# Minibinder substitutions against a GxxExxY protein

The target is a GxxExxY protein from unclassified Bacteroidota.

Target sequence: MQALYKVVFNRAGLRTTKMKPLVRRNDLVFHELSYQLVGYAYEMFDELGPGYSEKTYQTYALLLRKNNHKYEKQVYYPVRFKNEIISRGFLDFQVEEKVIVELKKNELFSKTHIEQVLNYLVRTKLKLAILFNFTKHGVRFKRIVNINQTVSP

Starting binder: MLEKLLDLLQPGGDDEYVITEEVMDFVQENGEALTEMYLNGPEEVQKFLKSLWVLLQYVQSVDELDEEEMEEAAEEAAEVFDLADKLKQ

The predicted pose of the binder on its target:
Amino acid sequence: MQALYKVVFNRAGLRTTKMKPLVRRNDLVFHELSYQLVGYAYEMFDELGPGYSEKTYQTYALLLRKNNHKYEKQVYYPVRFKNEIISRGFLDFQVEEKVIVELKKNELFSKTHIEQVLNYLVRTKLKLAILFNFTKHGVRFKRIVNINQTVSP
Amino acid sequence: MLEKLLDLLQPGGDDEYVITEEVMDFVQENGEALTEMYLNGPEEVQKFLKSLWVLLQYVQSVDELDEEEMEEAAEEAAEVFDLADKLKQ
């Protein structure tokens, strides 16, 4: 238990007092593919600028094709309640049968969207999703890792 | 197994929620069992684990959170610890 690193959240002022943060390297999950997928988002942003449109979606797909990635578009994601399908959803891409990629319309990564993506990863035993926002200030992204799974190099 | 996870989620002090490396290690070491409870466990346990999973995403990226994300992480931490307290009863 000695020398534990920790993250502290302060409810009163939303100011954090942190000991050295405990960081798991999300970028190590499928490291090479993960970095390529982020690179394509930056390349796309350089071409299209901020925002989201059908052109954004199609340009990302083009980058996947030009770099010879296997991928599926509009991945079916049923929403379940007590093993019943109660609604239908779709994720933007699944790349190399390994990584989910979501191109976001909003500037924030909502709790609801993160939770939906995590639920999908857990149900399918996928290990990584990457969410992208294309803002006025640049590319923002978040790697979401199925934390009950570890990946060897 | 759930009881040990709940024991690891102790408040740090007044107005503080603390996530330690031990929580992260426990979740990884017990991944199969926690996945089963996440998907098929009692409703209150599922709710707790789903909230915990979201919180741990913020913890893993804490160096990259902006102000709004930090506020959301703090709110999620409050919910996780509230749910944990209810489960300890």

All structures and binding changes here come from computational modelling, not measurement.

## Y17K and Q60A

Against the starting binder, the first template, the Y17K/Q60A mutant is predicted to be equivalent. Lys17 still lies against target Phe9, but lacks Tyr17's backbone hydrogen bond there and its contacts with target Arg11. Binder Asp15 also loses its backbone bond to that arginine, while position 60 stays peripheral. The contacts do not explain why these losses are tolerated. The template is unchanged.

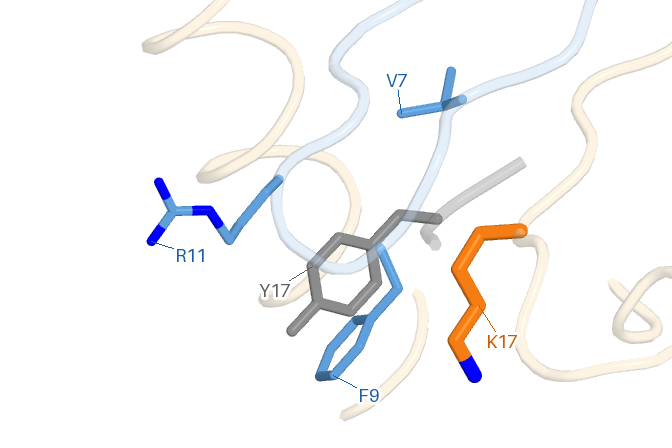
Y17K beside target Val7, Phe9 and Arg11, with the old side chain gray, the new one orange and target residues blue. Dashes in these pictures mark polar contacts in a single prediction; only those that persist from model to model count as bonds in the text.

## E71K

E71K is expected to leave affinity about where it is. Glu71, in binder helix 4, has no stable partner on the target, and lysine only grazes target Gly13. Although binder Tyr38 gains a hydrogen bond to target Asn119, the charge reversal probably lies too far out to matter, and it is not kept.

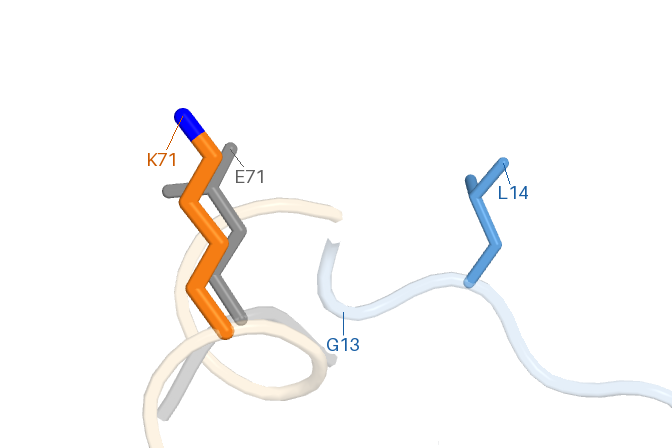
E71K near target Gly13 and Leu14.

## A74M and A77F

With A74M and A77F introduced, modelled affinity holds steady. Both helix 4 alanines rest on target Phe9. Their larger replacements also reach target Leu14, with Met74 adding target Gly13 and Phe77 adding target Val7. However, binder Leu55 and Val59 come away from Phe9, so hydrophobic packing may be redistributed more than increased. The template stands.

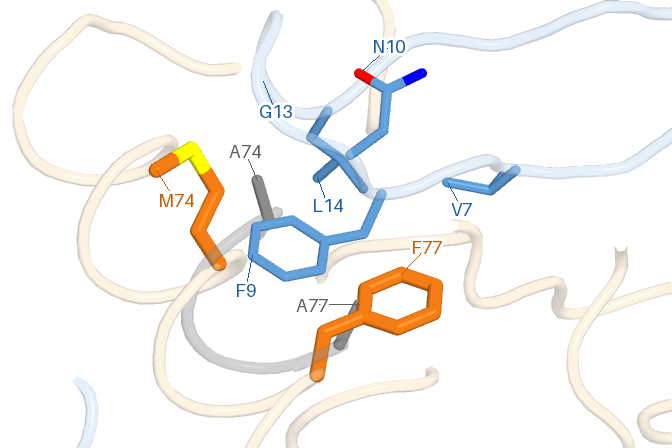
A74M and A77F with target Val7, Phe9, Gly13 and Leu14.

## V59I and Q60S

Between the template and the V59I/Q60S mutant, neither is the clearly better predicted binder. In helix 3, Ile59 meets target Tyr5 in place of Val7 and Phe9, and Ser60 gives up glutamine's faint contacts. Binder Val62 leaves target Val7 as binder Ala74 gains target Leu14. These nonpolar exchanges plausibly balance, and neither substitution is retained.

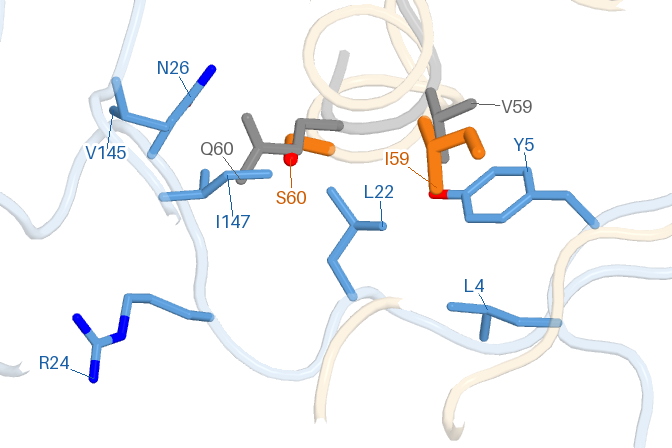
V59I and Q60S with target Tyr5, Arg24, Asn26 and Ile147.

## K50E and Y58E

Under K50E and Y58E, interaction with the target is predicted to be disfavoured. Lys50 in helix 3 only brushes target Glu115 and Asn119, whereas Glu50 puts a negative charge near that glutamate. Glu58 loses tyrosine's marginal contact with target Ile114, and binder Val54 leaves target Glu115. Repulsion is a likely contributor, though the substitutions are not separated. Both are discarded.

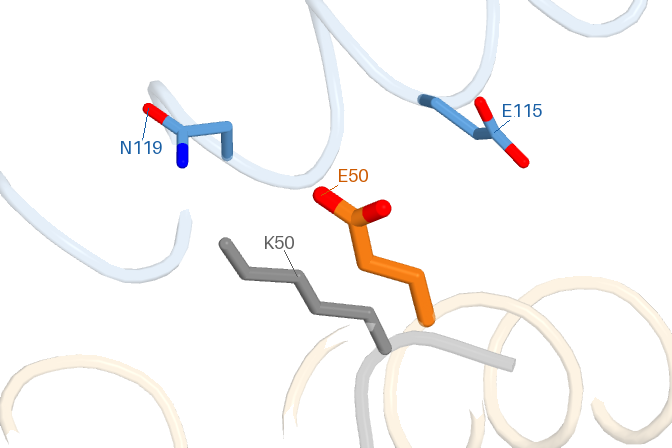
K50E beside target Glu115 and Asn119.

## A74Y and E76Q

Compared with the template, the A74Y/E76Q mutant is computed to bind better. In helix 4, Ala74 touches only target Phe9, while tyrosine extends along the target strand over Asn10 and Arg11. Gln76 replaces a salt bridge to target Lys111 with a hydrogen bond. Elsewhere, binder Ile19 gains target Phe9, and binder Glu21 forms a salt bridge with target Arg24. The broad aromatic ring may help, but neither substitution can be credited alone. This mutant becomes the template.

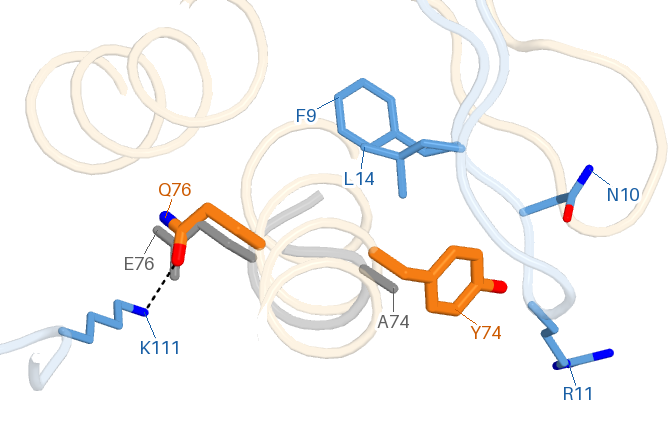
A74Y and E76Q with target Phe9, Asn10, Arg11 and Lys111.

## L55Y and D66N

L55Y and D66N together are expected to lower affinity. Tyr55 in helix 3 sits against target Phe9 as leucine does, but neutral Asn66 cannot keep the binder loop's salt bridge to target Arg140. The bridge from binder Glu21 to target Arg24 also disappears. Lost charge pairing may account for the decline, and the template stays.

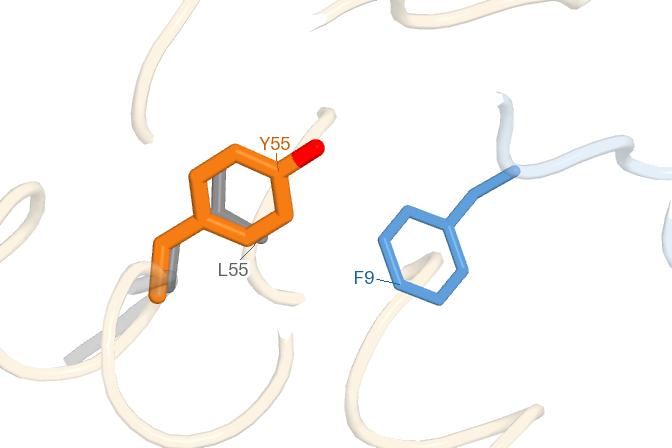
L55Y beside target Phe9.

## G31Y and W53Y

With G31Y and W53Y in place, predicted affinity falls. Gly31 in helix 2 hydrogen-bonds through its backbone to target Asn148, whereas Tyr31 merely rests against it. In helix 3, Tyr53 trades tryptophan's contact with that asparagine for target Val122 and Ile147. The fit around Asn148 may suffer, and salt bridges to target Arg11 and Arg24 are lost too. The pair is dropped.

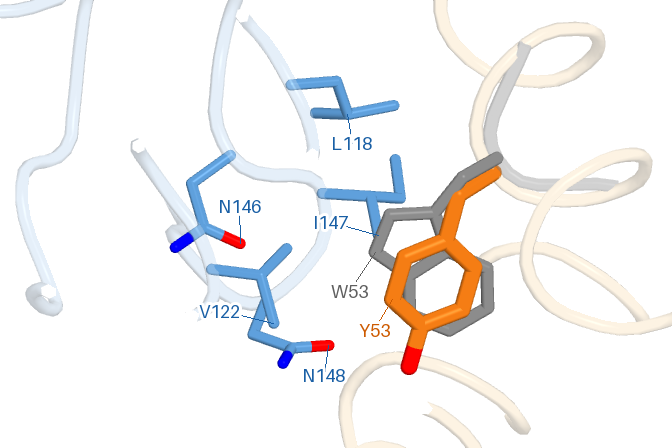
W53Y with target Val122, Ile147 and Asn148.

## E16A and A77W

Of the template and the E16A/A77W mutant, the better modelled binder is the template, which is retained. Shortening loop residue Glu16 removes packing against target Val8 and a salt bridge to target Arg15. Trp77 finds no partner beyond target Phe9, which binder Ala73 now leaves. The missing bridge or crowding could be responsible, although the earlier Phe77 mutant shows that some bulk can be tolerated.

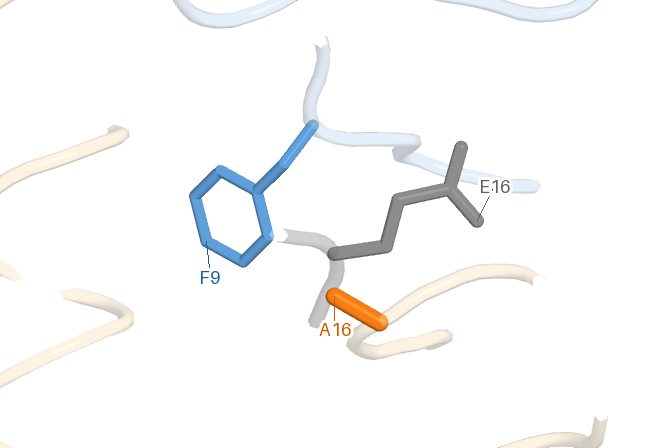
E16A near target Phe9, with the old binder laid onto the new pose.

## Q60I and M70V

Under Q60I and M70V, binding is predicted to be favoured. Ile60 keeps the backbone hydrogen bond to target Lys20, exchanges a hydrogen bond with target Asn26 for packing, and covers target Val145 as well as Ile147. Val70 in helix 4 touches target Gly13 in addition to Leu14, and binder Gln28 gains target Val151. Branched nonpolar side chains may fit these patches more closely. The pair is carried forward as the new template.

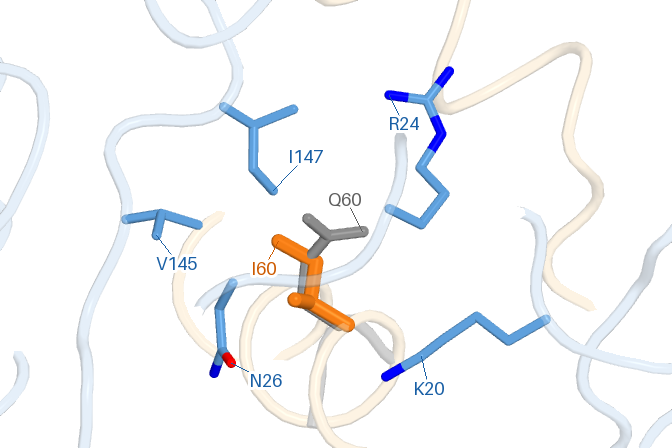
Q60I with target Lys20, Asn26, Val145 and Ile147.

## V54I

Set against the template, V54I is equivalent in predicted binding. The extra carbon lets this helix 3 residue reach target Lys111 as well as Glu115, but binder Gln28 loses its hold on target Thr150 and Val151. The gain and losses may cancel, and Val54 stays.

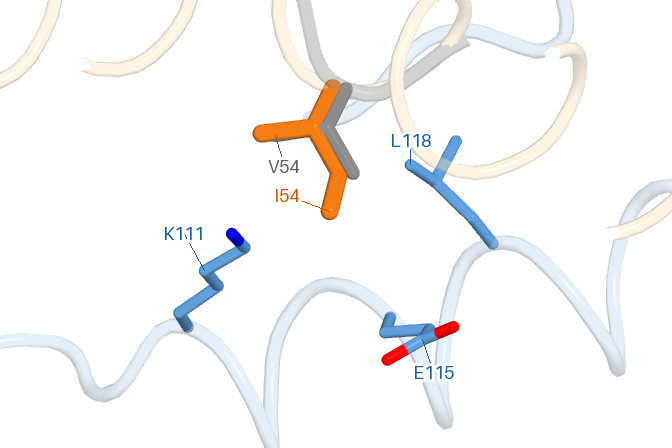
V54I beside target Lys111, Glu115 and Leu118.

## E22M and V62A

E22M and V62A are expected to leave affinity intact. Met22 in helix 2 contacts target Leu4 just as glutamate does. Ala62 in helix 3 keeps target Val7 but no longer reaches Leu14 or Thr16, suggesting that those contacts contribute little or that methionine compensates. Neither substitution is adopted.

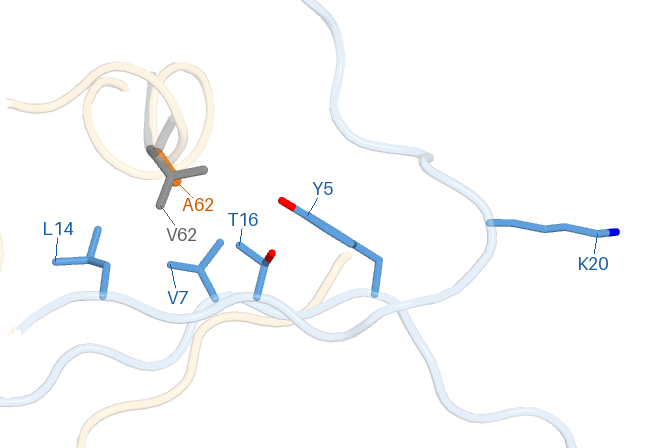
V62A with target Val7, Leu14 and Thr16.

## L39Q and V70M

With L39Q and V70M introduced, computed affinity drops. Leu39 in helix 2 spans target Val122 and Arg123, while polar Gln39 holds only the valine. Restoring Met70 gives up the contact with target Gly13. Thinner packing at either site could explain the result, so the template keeps Leu39 and Val70.

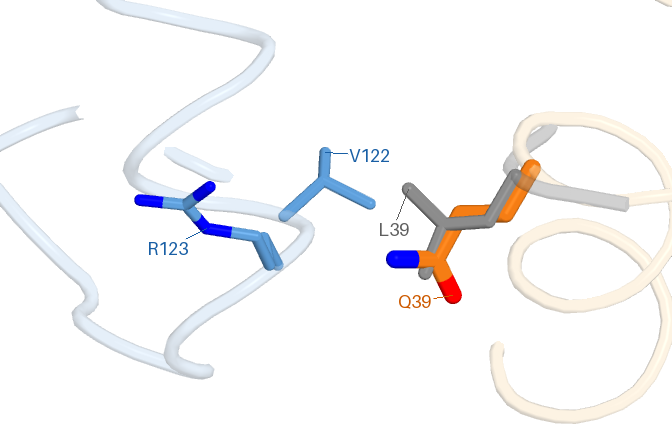
L39Q beside target Val122 and Arg123.

## K50M

Of the template and the K50M mutant, the stronger predicted binder is the mutant. Lysine scarcely reaches target Asn119, whereas methionine lies across Glu115, Leu118 and Asn119 on the target helix. Binder Trp53 gains packing with target Val122 and a hydrogen bond to target Asn148, while binder Gly31 and Thr35 lose their bonds to that asparagine.

As the only substitution, K50M earns the credit. A flexible, uncharged side chain probably settles on this partly nonpolar surface without the cost of stripping water from a charge, a reading that also fits the Glu50 mutant. It joins the template.

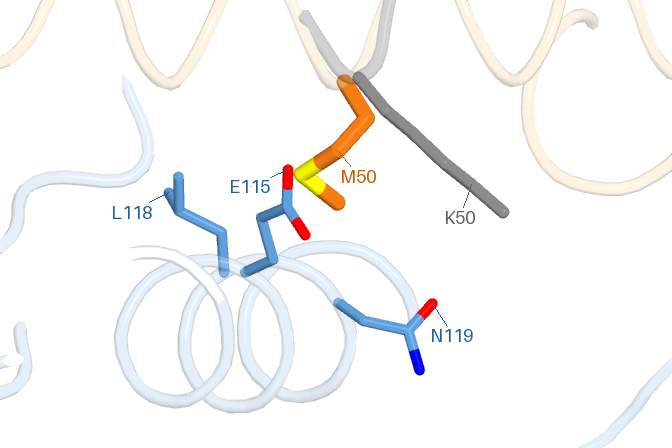
K50M with target Glu115, Leu118 and Asn119.

## Q57N

Under Q57N, the modelled interaction is essentially unaffected. The shorter amide in helix 3 still contacts target Ile144 and hydrogen-bonds to the backbone of target Val145. It withdraws from target Leu118, but binder Trp53 takes up that contact, perhaps compensating. Gln57 remains in the template.

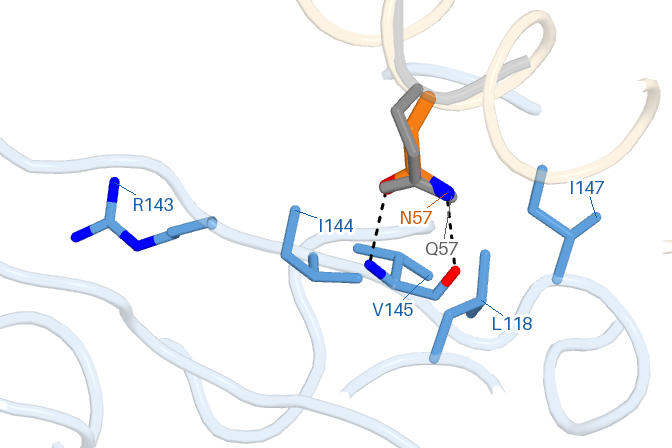
Q57N beside target Leu118, Ile144 and Val145.

## Q57N and S61A

Relative to the template, the Q57N/S61A mutant is predicted to bind about equally. Asn57 behaves as it does alone, and position 61 in helix 3 only skims target Lys20 and Asn26 as either serine or alanine. The hydroxyl appears dispensable, and the template is unchanged.

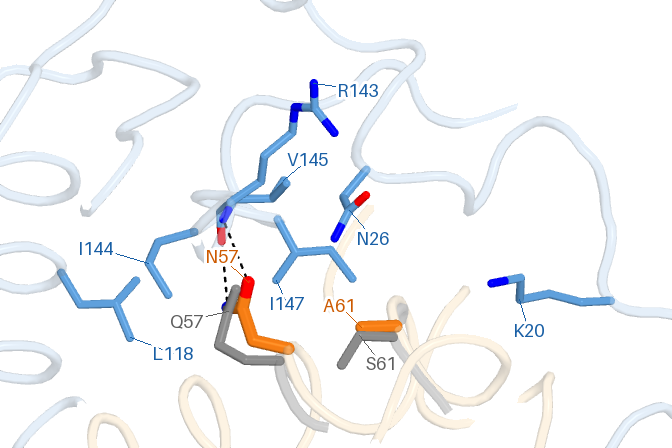
Q57N and S61A with target Lys20, Asn26, Ile144 and Val145.

## A74Y, E76Q, Q60I, M70V and K50M combined

The best design carries these five substitutions. It is predicted to bind far better than the starting binder, and its interface is modelled with confidence.

Final binder: MLEKLLDLLQPGGDDEYVITEEVMDFVQENGEALTEMYLNGPEEVQKFLMSLWVLLQYVISVDELDEEEVEEAYEQAAEVFDLADKLKQ

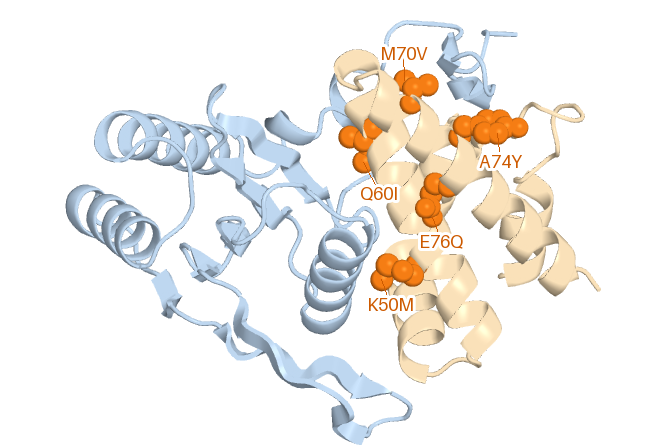
The whole complex, with the target pale blue, the binder pale orange and side chains that differ from the start as orange spheres.

The predictions favour a binder whose strand pairs with the target's, through backbone bonds from Tyr17 and Ile19 to target Phe9 and Val7. Binder Ile19, Leu55, Val59, Ala73, Tyr74 and Ala77 surround target Phe9 with largely nonpolar surface.

The clearest side-chain preference is for a flexible hydrophobic residue at binder position 50, facing target Glu115, Leu118 and Asn119. An aromatic at 74 with a neutral amide at 76 is also favoured, as are branched hydrophobic residues at 60 and 70, though each is supported only as a pair. Either amide serves at 57 to bond to the target backbone.

The predictions also favour keeping acidic binder residues at 16 and 66, opposite target Arg15 and Arg140, along with binder Gly31, Leu39 and Trp53, although this evidence comes from double mutants. They argue against placing negative charge beside target Glu115, and against adding bulk for its own sake: larger side chains at binder positions 54, 55 and 77 bring no predicted gain in the mutants tried.